The target is phosphoribosyl-AMP cyclohydrolase, a histidine biosynthesis enzyme from Streptomyces coelicolor. The site runs from a helix end and loop, across neighboring strands, to a patch of charged side chains.

Target sequence: MTSSSPTGGGPGRPSALAPEIADRLKRSADGLLPAIAQQYDTGEVLMLGWMDDEALHRTLTTGRCTYWSRSRGEYWVKGDTSGHFQWVKSVALDCDADTVLVKVDQVGAACHTGTRTCFDTDVLLADQ

Starting 63-residue minibinder: SLPYYNRPSFVRGPIASYEQALAESGGESEATVQRYKRKIAHYKRELVKAKKRRKAWKAANGQ

All structures and effects on binding here are computed, not measured. Each trial edits the template, meaning the best binder so far.

## Trial 1: positions 10 and 43

Following phenylalanine 10 to tryptophan and tyrosine 43 to phenylalanine, the target is predicted to be bound far worse than by the template. Binder Phe10 rests against target Thr62 and Gly63, while binder Tyr43 hydrogen-bonds to target Lys89 and Asp105. The variant cannot be placed reliably. Losing the tyrosine hydroxyl may matter, but either edit could be responsible.

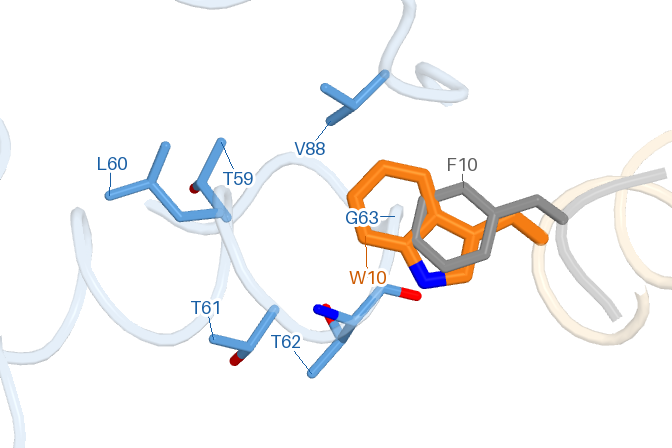
Phenylalanine 10 to tryptophan near target Thr62 and Gly63, with the old side chain gray, the new one orange and target residues blue. Throughout, dashed lines are the polar contacts of just the one model drawn; only those that persist from model to model count as bonds in the text.

## Trial 2: position 43

Tyrosine 43 to arginine has an unfavorable predicted effect on binding. The template's second-helix ring lies against target Lys89 and Asp105, whereas the variant has no dependable pose. Arginine could pair with the aspartate, but the lysine may repel it.

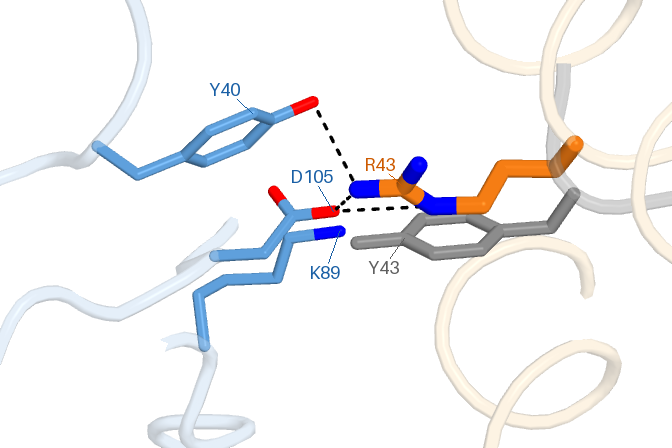
Tyrosine 43 to arginine, with target Tyr40, Lys89 and Asp105.

## Trial 3: position 18

For tyrosine 18 to aspartate, the model gives impaired binding. From the binder's first helix, Tyr18 touches target Val107 and hydrogen-bonds to target Asp105 and the Gln106 backbone. The variant's placement is uncertain, but aspartate probably lacks the reach and brings a negative charge toward another.

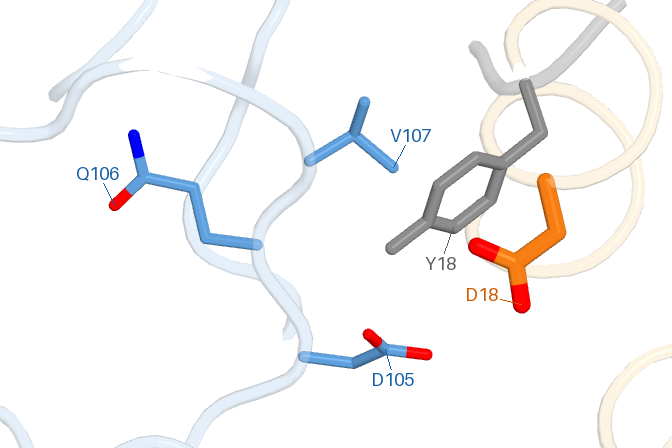
Tyrosine 18 to aspartate, with target Asp105, Gln106 and Val107.

## Trial 4: positions 17 and 39

After serine 17 to isoleucine and lysine 39 to threonine, predicted binding is about the same, so the template stays. Binder Ile17 gives up a hydrogen bond to target Trp87 and adds contact with His84. Binder Thr39 loses lysine's salt bridges to target Asp41 and Asp105 and its hydrogen bond to Tyr40. The pose shifts, and binder Tyr4 moves its hydrogen bond from the backbone of target Leu60 to that of Val88. Gains and losses may cancel.

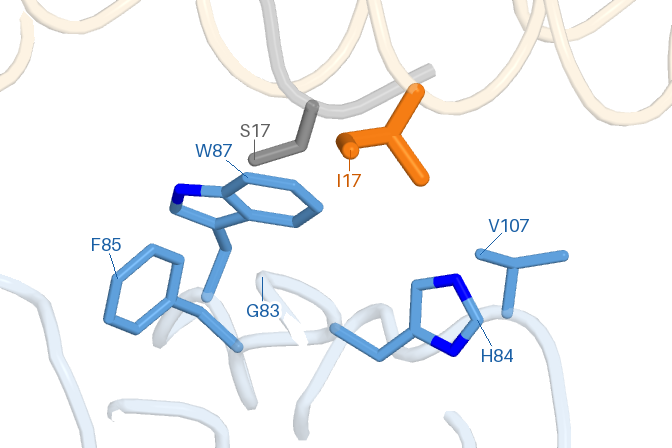
Serine 17 to isoleucine, with target His84, Trp87 and Val107.

## Trial 5: positions 10 and 17

Phenylalanine 10 to tryptophan with serine 17 to isoleucine is computed to favor binding, and both edits enter the template. Binder Trp10 reaches target Trp87 and hydrogen-bonds to the Gly63 backbone, which a phenyl ring cannot do. Binder Ile17 keeps only target Val107, and binder Tyr4 again switches its bond to target Val88. The indole plausibly helps, though neither edit is isolated.

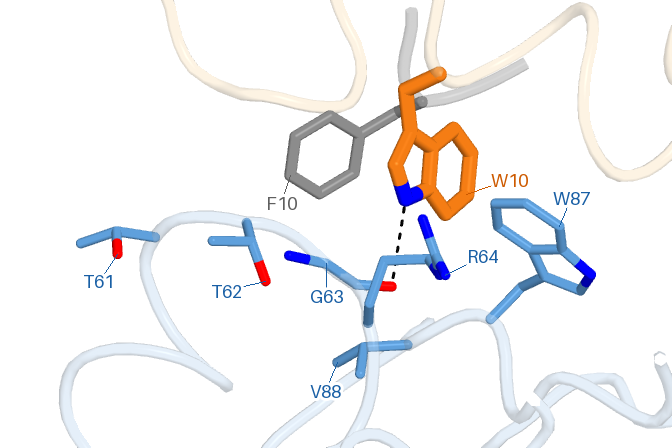
Phenylalanine 10 to tryptophan, with target Gly63 and Trp87.

## Trial 6: positions 4, 18 and 35

For tyrosine 4 to serine, tyrosine 18 to lysine and arginine 35 to histidine, the model gives greatly impaired binding. In the template, Tyr4 covers target Leu60 to Gly63 and Val88, Tyr18 meets target Asp105 and Val107, and Arg35 pairs with target Asp41. No trustworthy pose emerges, perhaps because two contact-making rings disappear together.

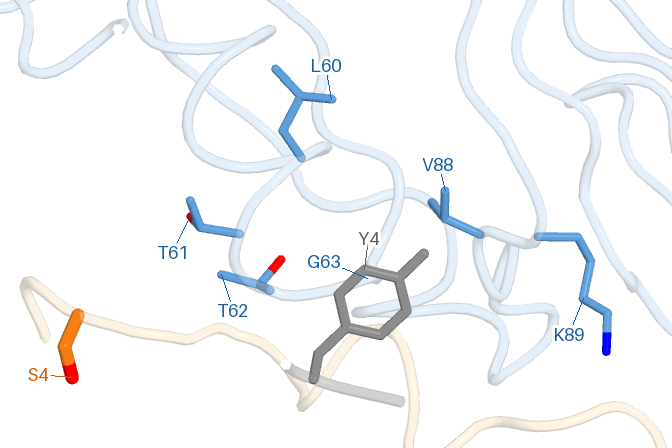
Tyrosine 4 to serine, laid onto the template's pose near target Leu60 to Gly63 and Val88.

## Trial 7: position 14

Following proline 14 to isoleucine, the target is expected to be bound worse than by the template. Either side chain at this first-helix position sits against target Trp87, so the contacts do not explain the drop.

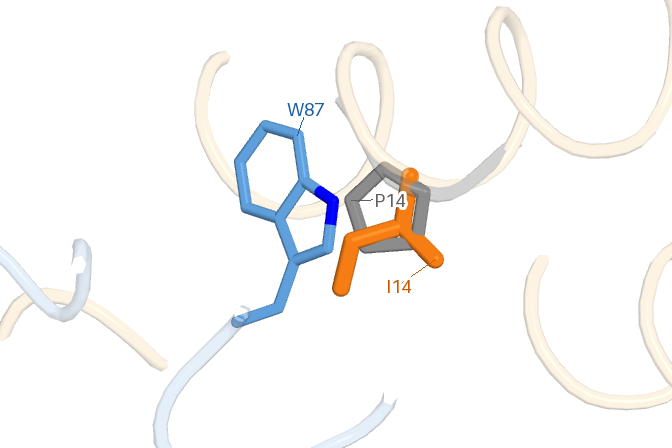
Proline 14 to isoleucine beside target Trp87.

## Trial 8: positions 7, 13 and 14

Arginine 7 to aspartate, glycine 13 to serine and proline 14 to isoleucine together have a favorable predicted effect, and all three carry forward. Binder Arg7, in a loop, only grazes target Thr61, and its replacement has no stable contact. Binder Ser13 meets target Trp87, which glycine hardly reaches, and binder Ile14 keeps proline's contact with that ring. Since Ile14 alone is unfavorable, the gain seems to require one or both accompanying edits.

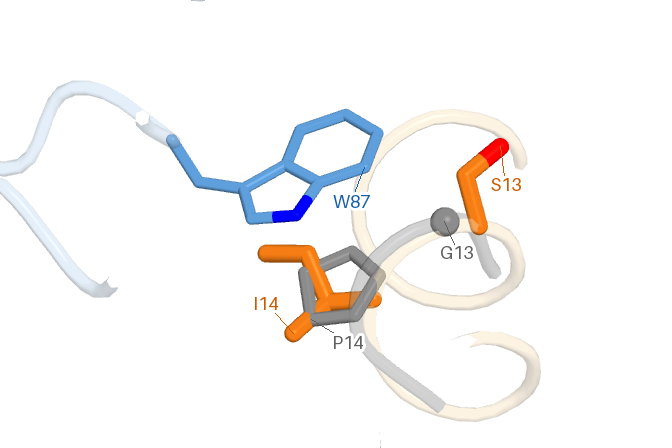
Proline 14 to isoleucine and glycine 13 to serine beside target Trp87.

## Trial 9: positions 4, 10 and 13

For tyrosine 4 to phenylalanine, tryptophan 10 to tyrosine and serine 13 to alanine, modelled binding is severely impaired. Binder Phe4 loses both packing and a backbone hydrogen bond at target Val88. Binder Tyr10 bonds to that backbone while keeping tryptophan's partners, and binder Ala13 still touches target Trp87. Binder Tyr43 also stops packing against target Asp105. With so much retained, the contacts only partly explain the loss.

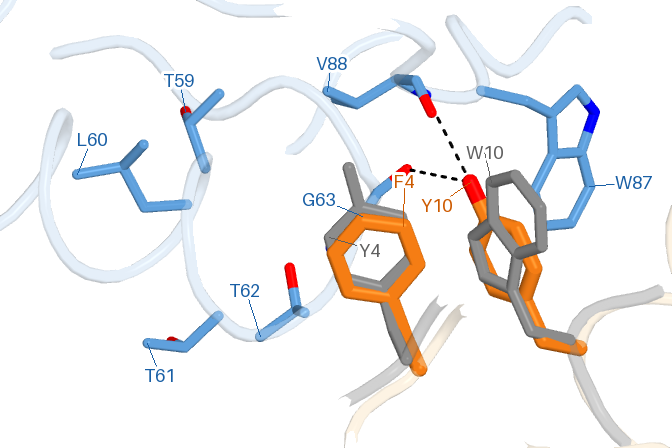
Tyrosine 4 to phenylalanine and tryptophan 10 to tyrosine, with target Gly63, Trp87 and Val88.

## Trial 10: position 13

After serine 13 to isoleucine, the target is predicted to be bound far worse. Serine fits against target Trp87, while the variant finds no convincing placement. A side chain that branches so near the backbone may crowd the ring.

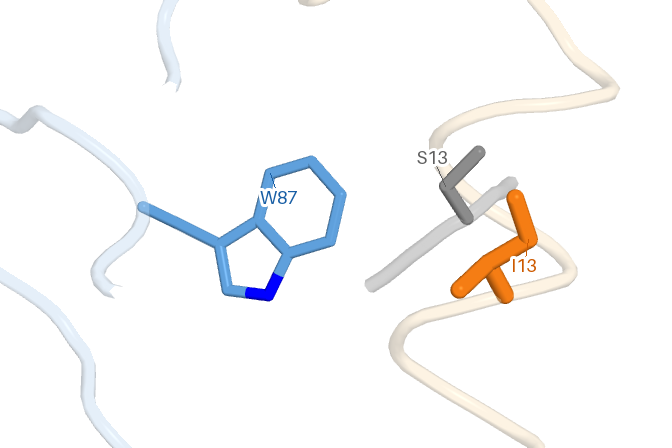
Serine 13 to isoleucine beside target Trp87.

## Trial 11: positions 10, 13 and 14

Tryptophan 10 to leucine, serine 13 to tyrosine and isoleucine 14 to phenylalanine are computed to be strongly unfavorable as a set. All three template residues touch target Trp87, and the variant's pose is unreliable. Reshaping them together probably spoils that fit, and leucine's side chain cannot hydrogen-bond to target Gly63.

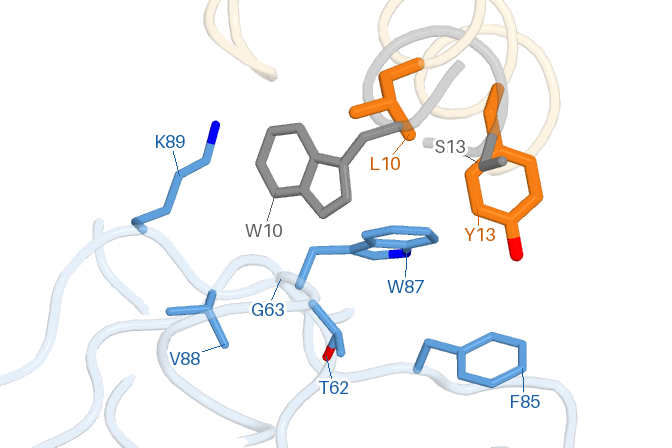
Tryptophan 10 to leucine and serine 13 to tyrosine, with target Gly63, Phe85 and Trp87.

## Trial 12: positions 4, 6 and 9

For tyrosine 4 to phenylalanine, asparagine 6 to glutamate and serine 9 to aspartate, the model reports weaker binding. Binder Phe4 keeps its packing but loses the hydrogen bond to target Val88, and binder Trp10 loses its bond to target Gly63. Binder positions 6 and 9 make no lasting contact before or after. The missing bonds are a likely cause, though added charge could contribute.

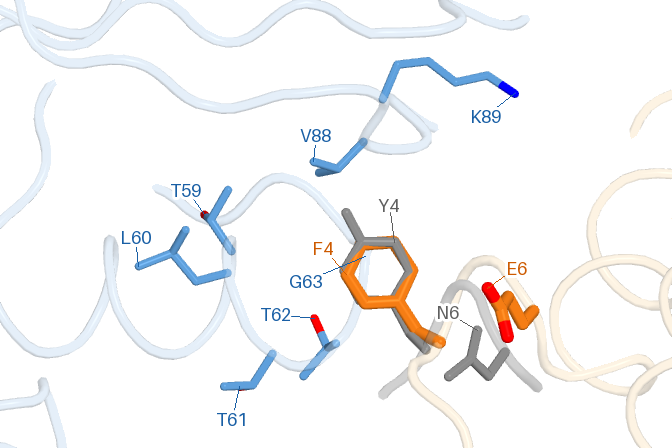
Tyrosine 4 to phenylalanine and asparagine 6 to glutamate, with target Thr61 to Gly63 and Val88.

## Trial 13: position 43

Following tyrosine 43 to asparagine, binding is expected to be far worse than the template's. Tyrosine bridges target Lys89 and Asp105, and the variant cannot be positioned with confidence. Asparagine also forms hydrogen bonds but is presumably too short here.

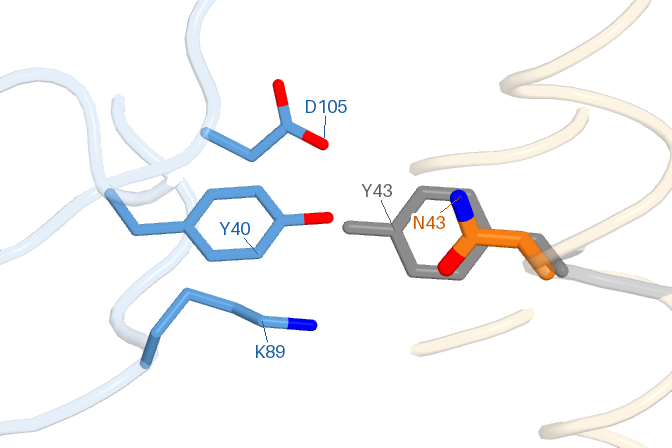
Tyrosine 43 to asparagine, laid onto the template's pose near target Tyr40, Lys89 and Asp105.

## Trial 14: position 17

Isoleucine 17 to serine has a strongly favorable predicted effect, so the starting residue returns to the template. Where isoleucine touches target Val107, serine lies against target Trp87 and hydrogen-bonds to it. Binder Lys39 also regains packing with target Asp105. In this background, a small polar partner for the indole appears to be worth more than hydrophobic bulk.

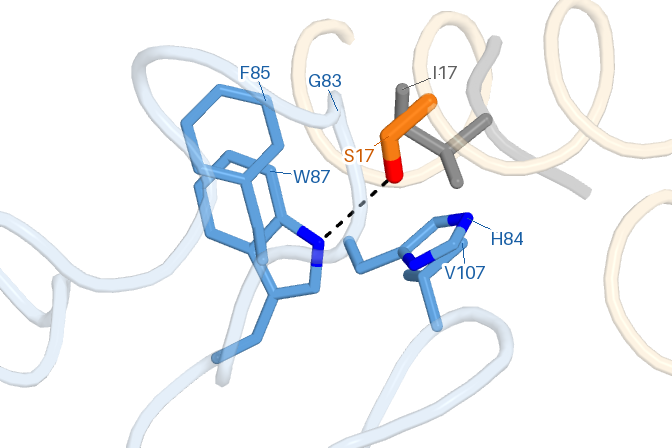
Isoleucine 17 to serine, with target Trp87 and Val107.

## Trial 15: positions 4, 13 and 35

For tyrosine 4 to phenylalanine, serine 13 to tyrosine and arginine 35 to tyrosine, the model gives much poorer binding. Binder Tyr35 trades arginine's like-charge approach to target Arg116 for hydrogen bonds to target Gln39 and Asp41. However, binder Phe4 loses the bond to target Val88, and binder Tyr13 puts a much larger group against target Trp87. Those changes may outweigh the new bonds.

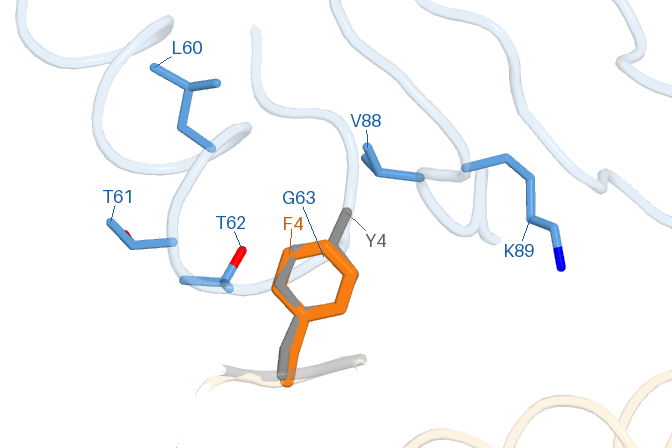
Tyrosine 4 to phenylalanine, with target Thr61 to Gly63 and Val88.

## Trial 16: positions 4 and 42

After tyrosine 4 to asparagine and histidine 42 to arginine, the target is predicted to be bound far worse. Binder Arg42 hydrogen-bonds to target Tyr40, which histidine only brushes. But binder Asn4 holds none of tyrosine's contacts, and binder Trp10 loses its bond to target Gly63, suggesting that this end of the interface loosens.

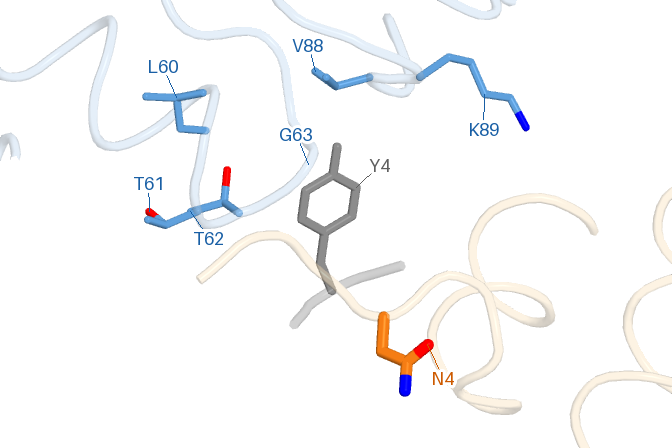
Tyrosine 4 to asparagine, with target Leu60 to Gly63 and Val88.

## Trial 17: position 21

Alanine 21 to aspartate is computed to be highly unfavorable for binding. Alanine scarcely reaches target Val107, while aspartate presses against it and hydrogen-bonds to target His84. Binder Ser17, however, loses its bond to target Trp87. That loss and a charge beside valine may explain the result.

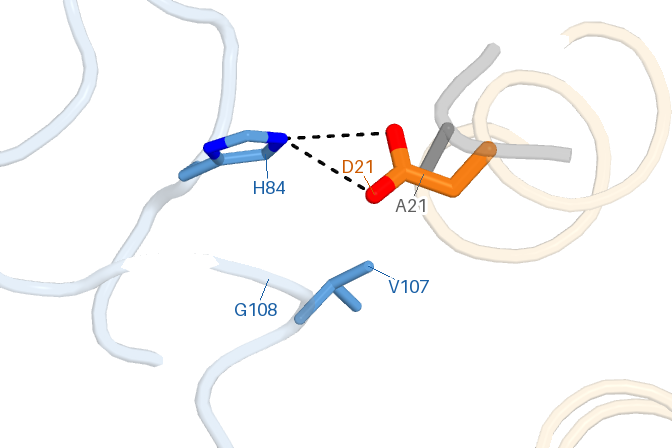
Alanine 21 to aspartate, with target His84, Val107 and Gly108.

## What this target wants

The best design comes from trial 14: SLPYYNDPSWVRSIIASYEQALAESGGESEATVQRYKRKIAHYKRELVKAKKRRKAWKAANGQ

It differs from the start by Asp7, Trp10, Ser13 and Ile14, has a confidently modelled interface, and is predicted to bind far better.

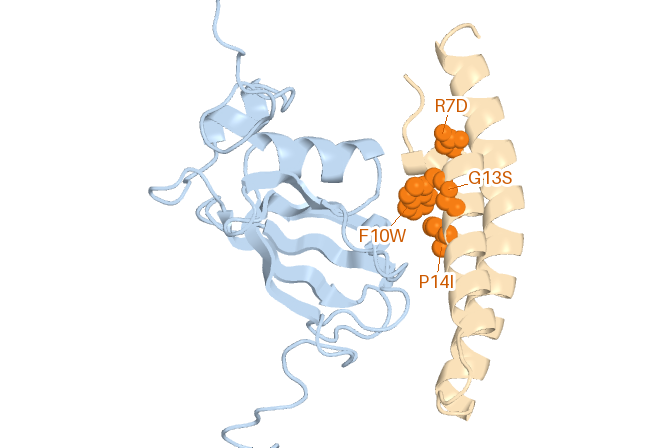
The final complex, with the target pale blue, the binder pale orange and side chains that differ from the start as orange spheres.

The predictions favor aromatic binder residues that both pack and hydrogen-bond: Tyr4 to the target's Val88 backbone, Trp10 to its Gly63 backbone, Tyr18 to its Asp105 and Gln106, and Tyr43 to its Lys89 and Asp105. Around target Trp87, they favor small serines at binder positions 13 and 17, with Ile14 favored only alongside Asp7 and Ser13. Binder Lys39 complements target Asp41 and Asp105, though it is never tested alone.

Single edits argue against arginine or asparagine at binder position 43, aspartate at 18 or 21, and isoleucine at 13 or 17. Every variant replacing binder Tyr4 also fares worse, although always with other edits. Above all, the predictions discourage adding contacts at the expense of the hydrogen bonds to target Gly63, Trp87 and Val88.